Designing a nanobody against a BON domain-containing protein

The target is a BON domain-containing protein from Sinorhizobium: MSDTSNIFHVFPKKTKKRSEEPDIETAVTQALSSTGALDASYVFVTADGAEVTLAGWVHTRREIATAIDIACSVSGVRAVRNELSLD

The starting nanobody, numbered sequentially rather than by an antibody scheme: DVQLVESGGGLVQPGGSLRLSCAASGDISSFNMVGWYRQAPGKQRELVATIKRPDKISYADSVKGRFTISRDNAKNTVYLQMNSLRPEDTAVYYCNAQYMTESDIIVLYWGQGTLVTVSS

Modelled complex:
Amino acid sequence: MSDTSNIFHVFPKKTKKRSEEPDIETAVTQALSSTGALDASYVFVTADGAEVTLAGWVHTRREIATAIDIACSVSGVRAVRNELSLD
Amino acid sequence: DVQLVESGGGLVQPGGSLRLSCAASGDISSFNMVGWYRQAPGKQRELVATIKRPDKISYADSVKGRFTISRDNAKNTVYLQMNSLRPEDTAVYYCNAQYMTESDIIVLYWGQGTLVTVSS
């Protein structure tokens, strides 16, 4: 969202770390990387508030289901959008 | 908007039993999934048991044979019967319901949690 082209509203705040807690995007990314149940190398996580989008590629339909389940388990996530594809 | 309220947590000795209940303010048969998660101190929240529509039940390996999930659609209530409890089952237990939109979005509803402590 924020960048230098926003003359109305200067919000470099998206990069600041006011809290000791990782943001939802980071927490989901870490959970996916640490599971061992899927290859998360080409999985890209973005968050808009409490809505997480999973995009990119995995190897199997089971891995899609696993990635969704992991994202749903992360504290603070209230919605998950699945945009994963099979490679 | 859906509210989920858990009850039935408490302190129990190892080998004991507890039954958790989750009362929903809406029609639980409309959700794609209802179930239970738990979170022990310092650990990530983990899935315990689910009922996926129409009636597919699944359990985490750590609880199979000891825990039973069920639901009563007329009462809009989901249950978790926990038998042969172990200290490792100590956690806050959360009721969860998931609704899948036609746009591939999964919307999650959580209860406030109920504490289960298994200790001598």
């Amino acid at each position: 969202m924020s960048d230098t082209s926003n003359i109305f509203h200067v919000f470099p705040k998206k990069t600041k770390k006011r809290s000791e807690e990782p943001d939802i995007e980071t927490a989901v990314t870490q959970a996916l990387s640490s599971t061992g149940a899927l290859d998360a190398s080409y999985v890209f996580v973005t968050a808009d508030g409490a809505e997480v989008t999973l995009a990119g590629w995995v190897h199997t339909r089971r891995e899609i289901a696993t990635a969704i389940d992991i994202a749903c388990s992360v504290s603070g996530v209230r919605a998950v959008r699945n945009e994963l594809s099979l490679d | 908007d859906v509210q989920l309220v858990e009850s039935g947590g408490g302190l129990v000795q190892p080998g004991g039993s507890l039954r958790l209940s989750c009362a929903a303010s809406g029609d639980i048969s409309s959700f794609n999934m209802v179930g239970w998660y738990r979170q022990a101190p310092g650990k990530q929240r983990e899935l315990v048991a689910t009922i996926k529509r129409p009636d597919k039940i699944s359990y985490a390996d750590s609880v199979k044979g000891r825990f039973t999930i069920s639901r009563d659609n007329a009462k809009n209530t989901v249950y978790l019967q926990m038998n042969s409890l172990r200290p490792e089952d100590t956690a806050v237990y959360y009721c969860n319901a998931q609704y899948m939109t036609e746009s591939d979005i999964i919307v999650l509803y959580w209860g406030q949690g109920t504490l289960v402590t298994v200790s001598s």

Every structure and binding outcome here is computed, and none comes from a measurement.

Variant 1. Were the binder to take on glutamine in place of Asp104 and tryptophan in place of Leu108, the predicted result would be a large loss of binding. Both original CDR3 residues form backbone-to-backbone hydrogen bonds, Asp104 with target Asn82 and Leu108 with target Arg78. Leu108 also rests against target Cys72, Arg78 and Ala79. The variant cannot be placed reliably. Tryptophan may be too bulky here, though either replacement could be responsible.

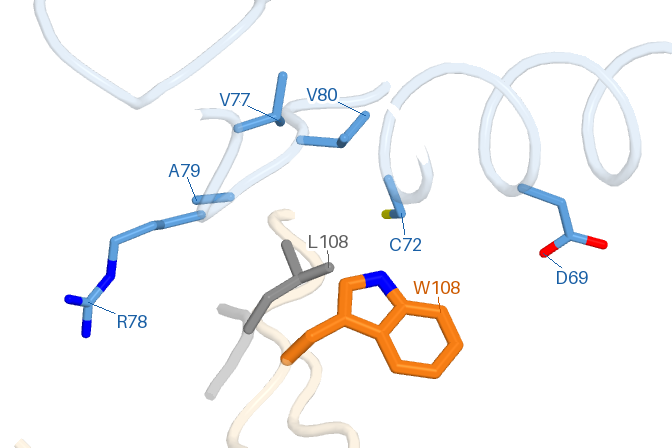
Tryptophan (orange) in place of binder Leu108 (gray), with target residues including Cys72, Arg78 and Ala79 in blue. Dashes in these pictures mark polar contacts in a single prediction; some don't hold up in repeat predictions, and the text doesn't count them.

Variant 2. With valine in place of binder Ile105 and isoleucine in place of Leu108, the modelled complex seems about as tightly bound as the start. Valine keeps the contact with target Arg81, while isoleucine keeps leucine's contacts and adds target Val77. These positions apparently tolerate small aliphatic changes. The start remains the best design so far.

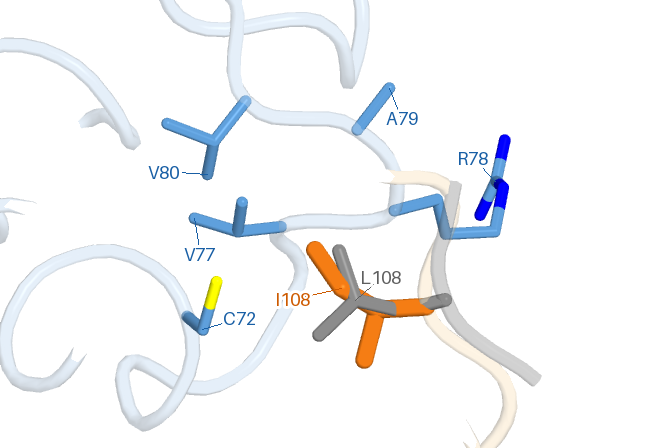
Isoleucine in place of binder Leu108, with target Cys72 and Val77 through Val80.

Variant 3. Per the model, binding with valine in place of binder Thr101 and asparagine in place of Asp104 moves upward relative to the start. Position 101, in CDR3, has no lasting target contact in either form. Asn104 keeps the backbone pairing with target Asn82 and adds another hydrogen bond to that residue's backbone. An amide can donate a hydrogen bond where a carboxylate cannot, which may explain the gain, but neither replacement is tested alone. Both are carried forward.

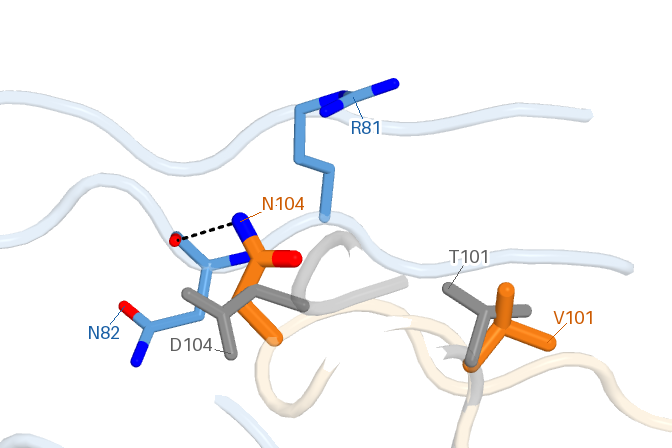
Asparagine in place of binder Asp104 and valine in place of Thr101, with target Arg81 and Asn82.

Variant 4. The binder with arginine in place of Gln98 and glutamate in place of Val107, both in CDR3, is predicted to grip the target about as tightly as the best design so far. Gln98 only grazes target Cys72, whereas arginine lies against it and forms a salt bridge with target Asp69. Position 107 stays at the fringe of target Arg78 and Ala79, and binder Leu108 trades target Ala79 for Val77. Despite the salt bridge there is no net gain, and neither replacement is kept.

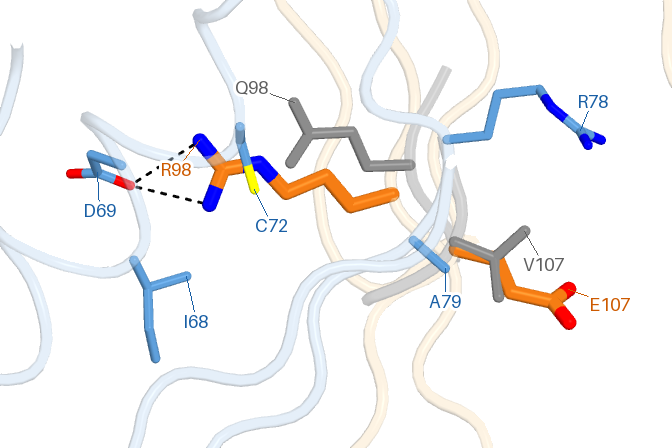
Arginine in place of binder Gln98 and glutamate in place of Val107, with target Asp69, Cys72, Arg78 and Ala79.

Variant 5. Were the binder to take on leucine in place of Ile106 and glutamate in place of Leu108, a large loss of binding would be expected. Both original side chains lean on target Cys72, while their backbones pair with target Val80 and Arg78, respectively. No dependable binding arrangement emerges for the variant. Burying a charge on this largely nonpolar patch is a plausible cost, and the altered branching at 106 may add to it.

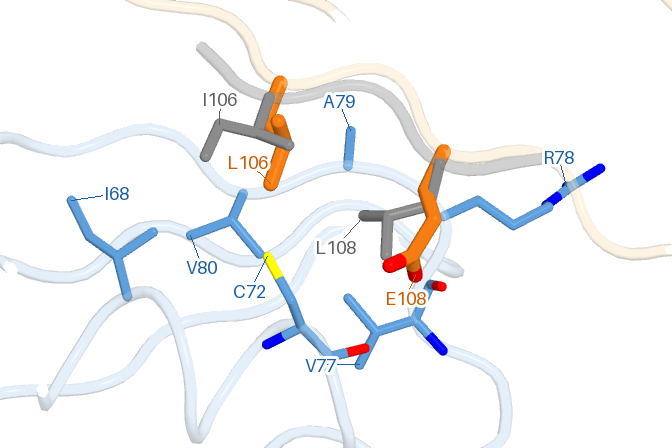
Leucine in place of binder Ile106 and glutamate in place of Leu108, overlaid on the earlier pose with target Ile68, Cys72, Arg78 and Val80.

Variant 6. With valine in place of binder Gln98, the modelled complex seems far more loosely bound. Glutamine makes only a glancing contact with target Cys72, yet this one replacement leaves the binder's placement uncertain. The contacts do not explain so large an effect. A short, branched side chain may support CDR3 less well than the longer glutamine or arginine.

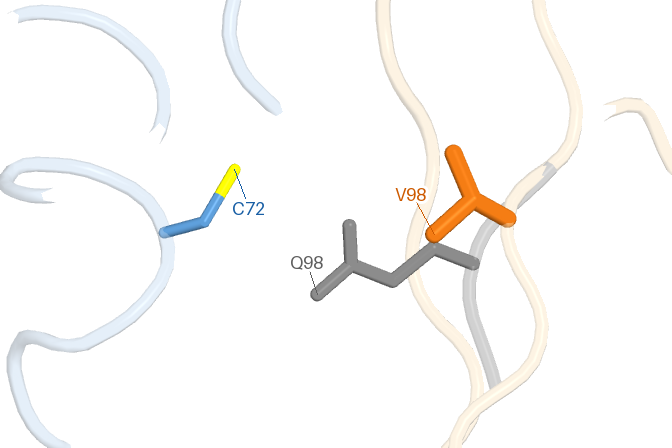
Valine in place of binder Gln98, with target Cys72.

Variant 7. Per the model, binding with tyrosine in place of binder Val107 and tryptophan in place of Leu108 moves sharply downward. Val107 only skims target Arg78 and Ala79, whereas Leu108 sits against both and against target Cys72. The variant has no trustworthy docked position. Tryptophan at 108 is shared with variant 1, strengthening the suspicion that it is too large, although it comes with another replacement both times.

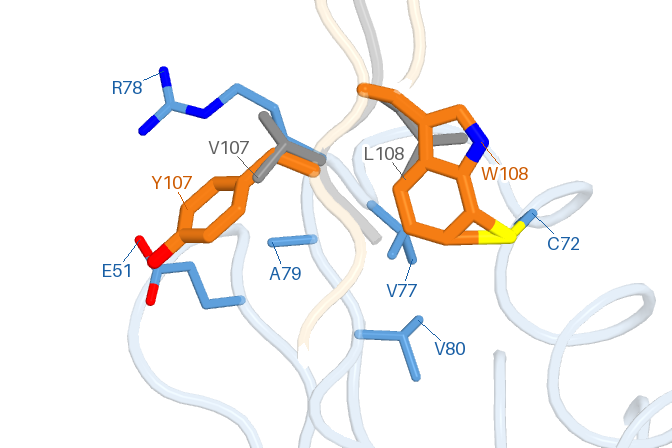
Tryptophan in place of binder Leu108 and tyrosine in place of Val107, with target Glu51, Cys72 and Val77 through Val80.

Variant 8. The binder with proline in place of Asn104 is predicted to grip the target far less tightly. Asn104 hydrogen-bonds to the backbone of target Asn82, and with proline no convincing complex is found. Proline lacks a backbone NH and restricts the chain's geometry, so it probably disrupts this pairing.

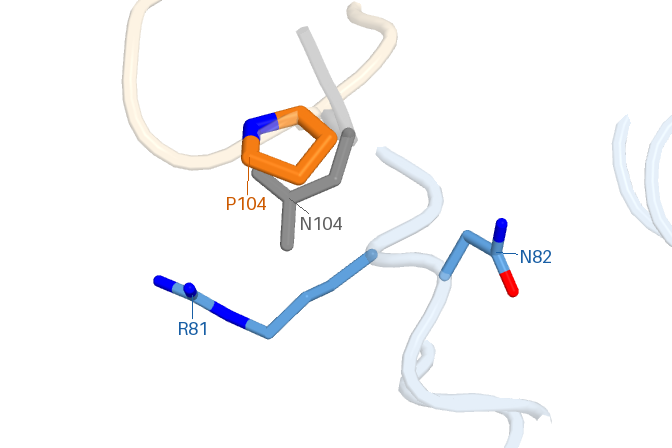
Proline in place of binder Asn104, overlaid on the earlier pose with target Arg81 and Asn82.

Variant 9. Were the binder to take on glutamine in place of Ile105, the computed result would be a loss of binding. Glutamine still lies against target Arg81 and now hydrogen-bonds to it. The binder shifts, its Glu102 gaining a salt bridge and its Asn104 a hydrogen bond with the same arginine. Such polar contacts compete with water and may not make up for losing a nonpolar side chain against Arg81.

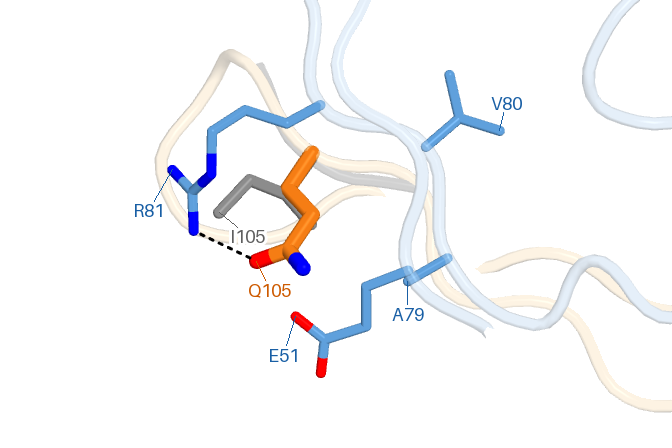
Glutamine in place of binder Ile105, with target Glu51, Ala79, Val80 and Arg81.

Variant 10. With histidine in place of binder Asn104 and valine in place of Ile106, the predicted complex seems more loosely bound. Histidine keeps the backbone pairing with target Asn82 but exchanges the additional hydrogen bond there for one to target Arg81. Valine retains isoleucine's contacts with target Cys72 and Val80 while offering less nonpolar surface. Either change could account for the decline. Variant 3 remains the best design so far.

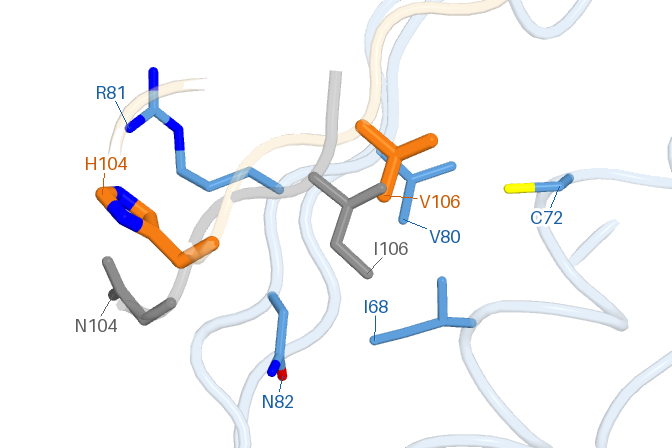
Valine in place of binder Ile106 and histidine in place of Asn104, with target Cys72, Val80, Arg81 and Asn82.

Variant 11. Per the model, binding with threonine in place of binder Met33 and tyrosine in place of Ile106 moves upward. Position 33, in CDR1, has no consistent target contact before or after. Tyr106 keeps the backbone pairing with target Val80 and rests on target Ile68 instead of Cys72. Target Asp69 also gains a hydrogen bond to its backbone from binder Tyr37, a contact with binder Leu47 and a salt bridge with binder Lys52. Together the replacements may seat the nanobody better against the target helix. Both are carried forward.

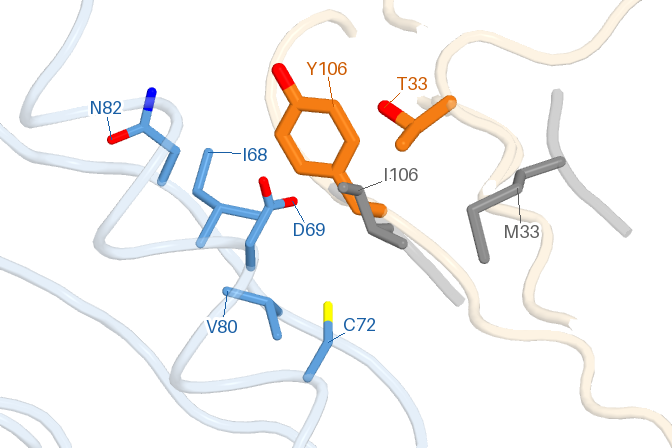
Tyrosine in place of binder Ile106 and threonine in place of Met33, with target Ile68, Asp69, Cys72 and Val80.

Variant 12. The binder with arginine in place of Gln98 is expected to grip the target about as tightly as variant 11. Glutamine lightly brushes target Ile68, Asp69 and Cys72, while arginine presses on the latter two and forms a salt bridge with Asp69. The cost of stripping water from the charges may cancel the benefit, and glutamine stays.

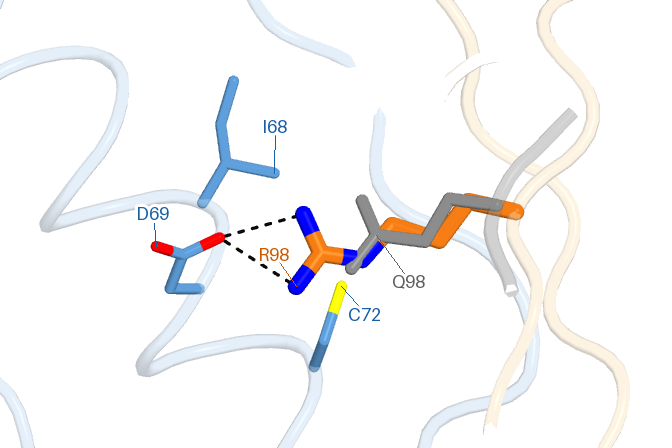
Arginine in place of binder Gln98, with target Ile68, Asp69 and Cys72.

Variant 13. Were the binder to take on lysine in place of Tyr99, the predicted result would be an improvement in binding. Neither side chain at this CDR3 position steadily engages the target. However, neighbouring Gln98 now hydrogen-bonds to target Asp69 and settles against target Cys72, suggesting an indirect effect through the shape of the loop. Lys99 is carried forward.

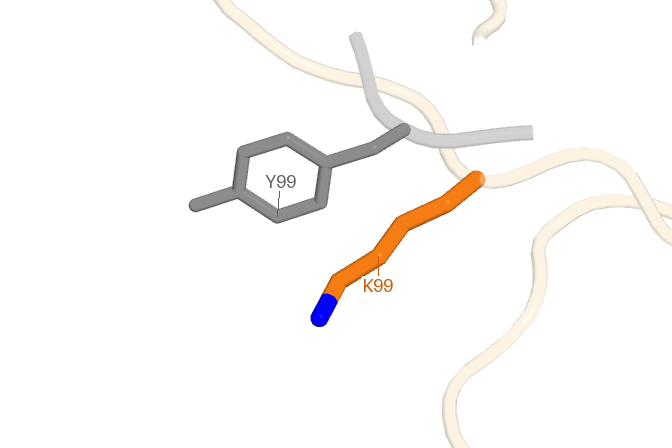
Lysine in place of binder Tyr99, with no target residue near enough to show.

Variant 14. With tryptophan in place of binder Tyr106 and aspartate in place of Val107, the modelled complex seems far more loosely bound. Beforehand, Tyr106 engages target Ile68 and Val80, and Val107 just reaches target Arg78 and Ala79. The variant's placement is too uncertain to assign contacts. The larger ring may not fit, or aspartate, a poor strand former, may unsettle the backbone pairing on either side.

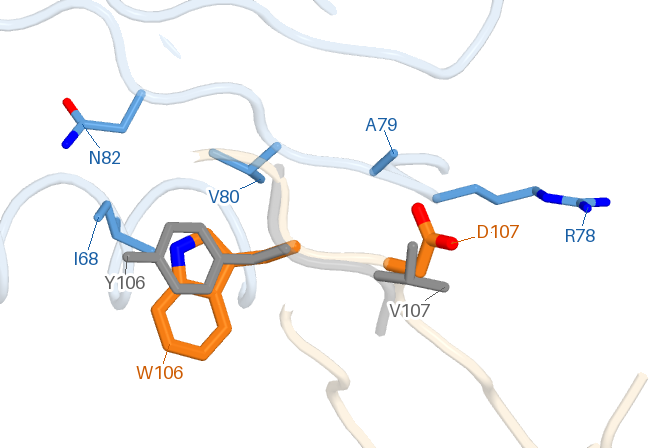
Tryptophan in place of binder Tyr106 and aspartate in place of Val107, with target Ile68, Arg78, Ala79 and Val80.

Variant 15. Per the model, binding with asparagine in place of binder Ser58 moves neither clearly up nor down relative to the best design so far. This CDR2 position makes no persistent target contact with either polar side chain, which fits the result. Serine is retained.

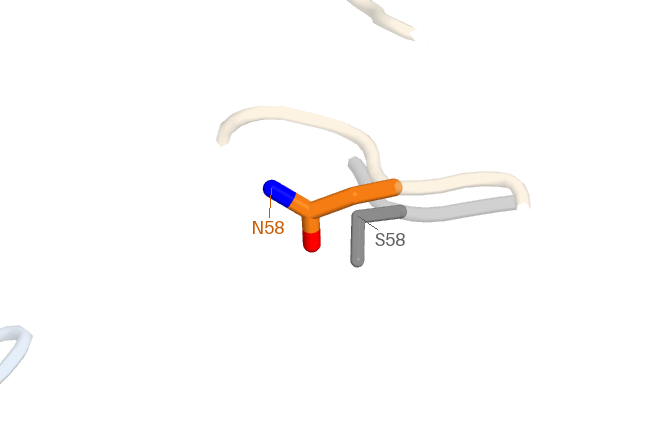
Asparagine in place of binder Ser58, with no target residue near enough to show.

Variant 16. The binder with asparagine in place of Ser58 and arginine in place of Gln98 is predicted to grip the target less tightly. Asn58 gains only a faint contact with target Asp69. Arginine replaces glutamine's hydrogen bond to that aspartate with a salt bridge, but binder Tyr37 loses its bond to the aspartate's backbone and its contact with target Cys72. Each replacement is neutral alone, though arginine is tested alone only before Lys99 arrives. It may disturb the arrangement favoured by Lys99, or combine poorly with Asn58. Neither replacement is kept.

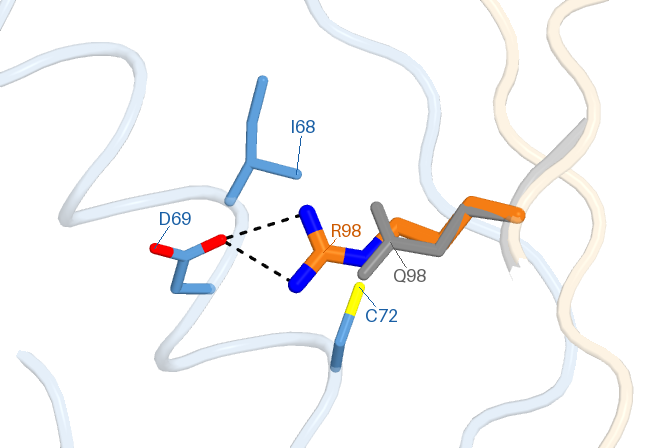
Arginine in place of binder Gln98, with the earlier binder overlaid on the new pose beside target Ile68, Asp69 and Cys72.

The best design overall is variant 13, which carries Thr33, Lys99, Val101, Asn104 and Tyr106. It is predicted to bind far better than the start, and its interface is modelled with confidence.

Its sequence is: DVQLVESGGGLVQPGGSLRLSCAASGDISSFNTVGWYRQAPGKQRELVATIKRPDKISYADSVKGRFTISRDNAKNTVYLQMNSLRPEDTAVYYCNAQKMVESNIYVLYWGQGTLVTVSS

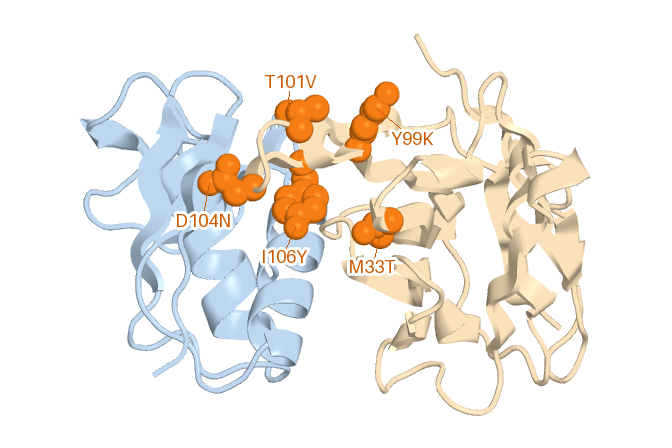
The final complex, with the target pale blue, the binder pale orange and the side chains that differ from the start as orange spheres.

Against this target, the predictions favour a CDR3 whose backbone at 104, 106 and 108 pairs with target Asn82, Val80 and Arg78. The preferred binder side chains are asparagine at 104, isoleucine or valine at 105 against target Arg81, tyrosine at 106 against target Ile68 (introduced together with binder Thr33), and leucine or isoleucine at 108 against target Cys72. On the target helix, they favour binder Tyr37, Lys52 and Gln98 gathered around target Asp69, apparently helped by binder Lys99, with binder Arg45 bonding to the backbone of target Ser73.

In the binder, the predictions disfavour proline at 104, valine at 98 and glutamine at 105. On the weaker evidence of paired replacements, they also argue against tryptophan or glutamate at 108, and against tryptophan at 106 combined with aspartate at 107. An added salt bridge does not by itself ensure better predicted binding.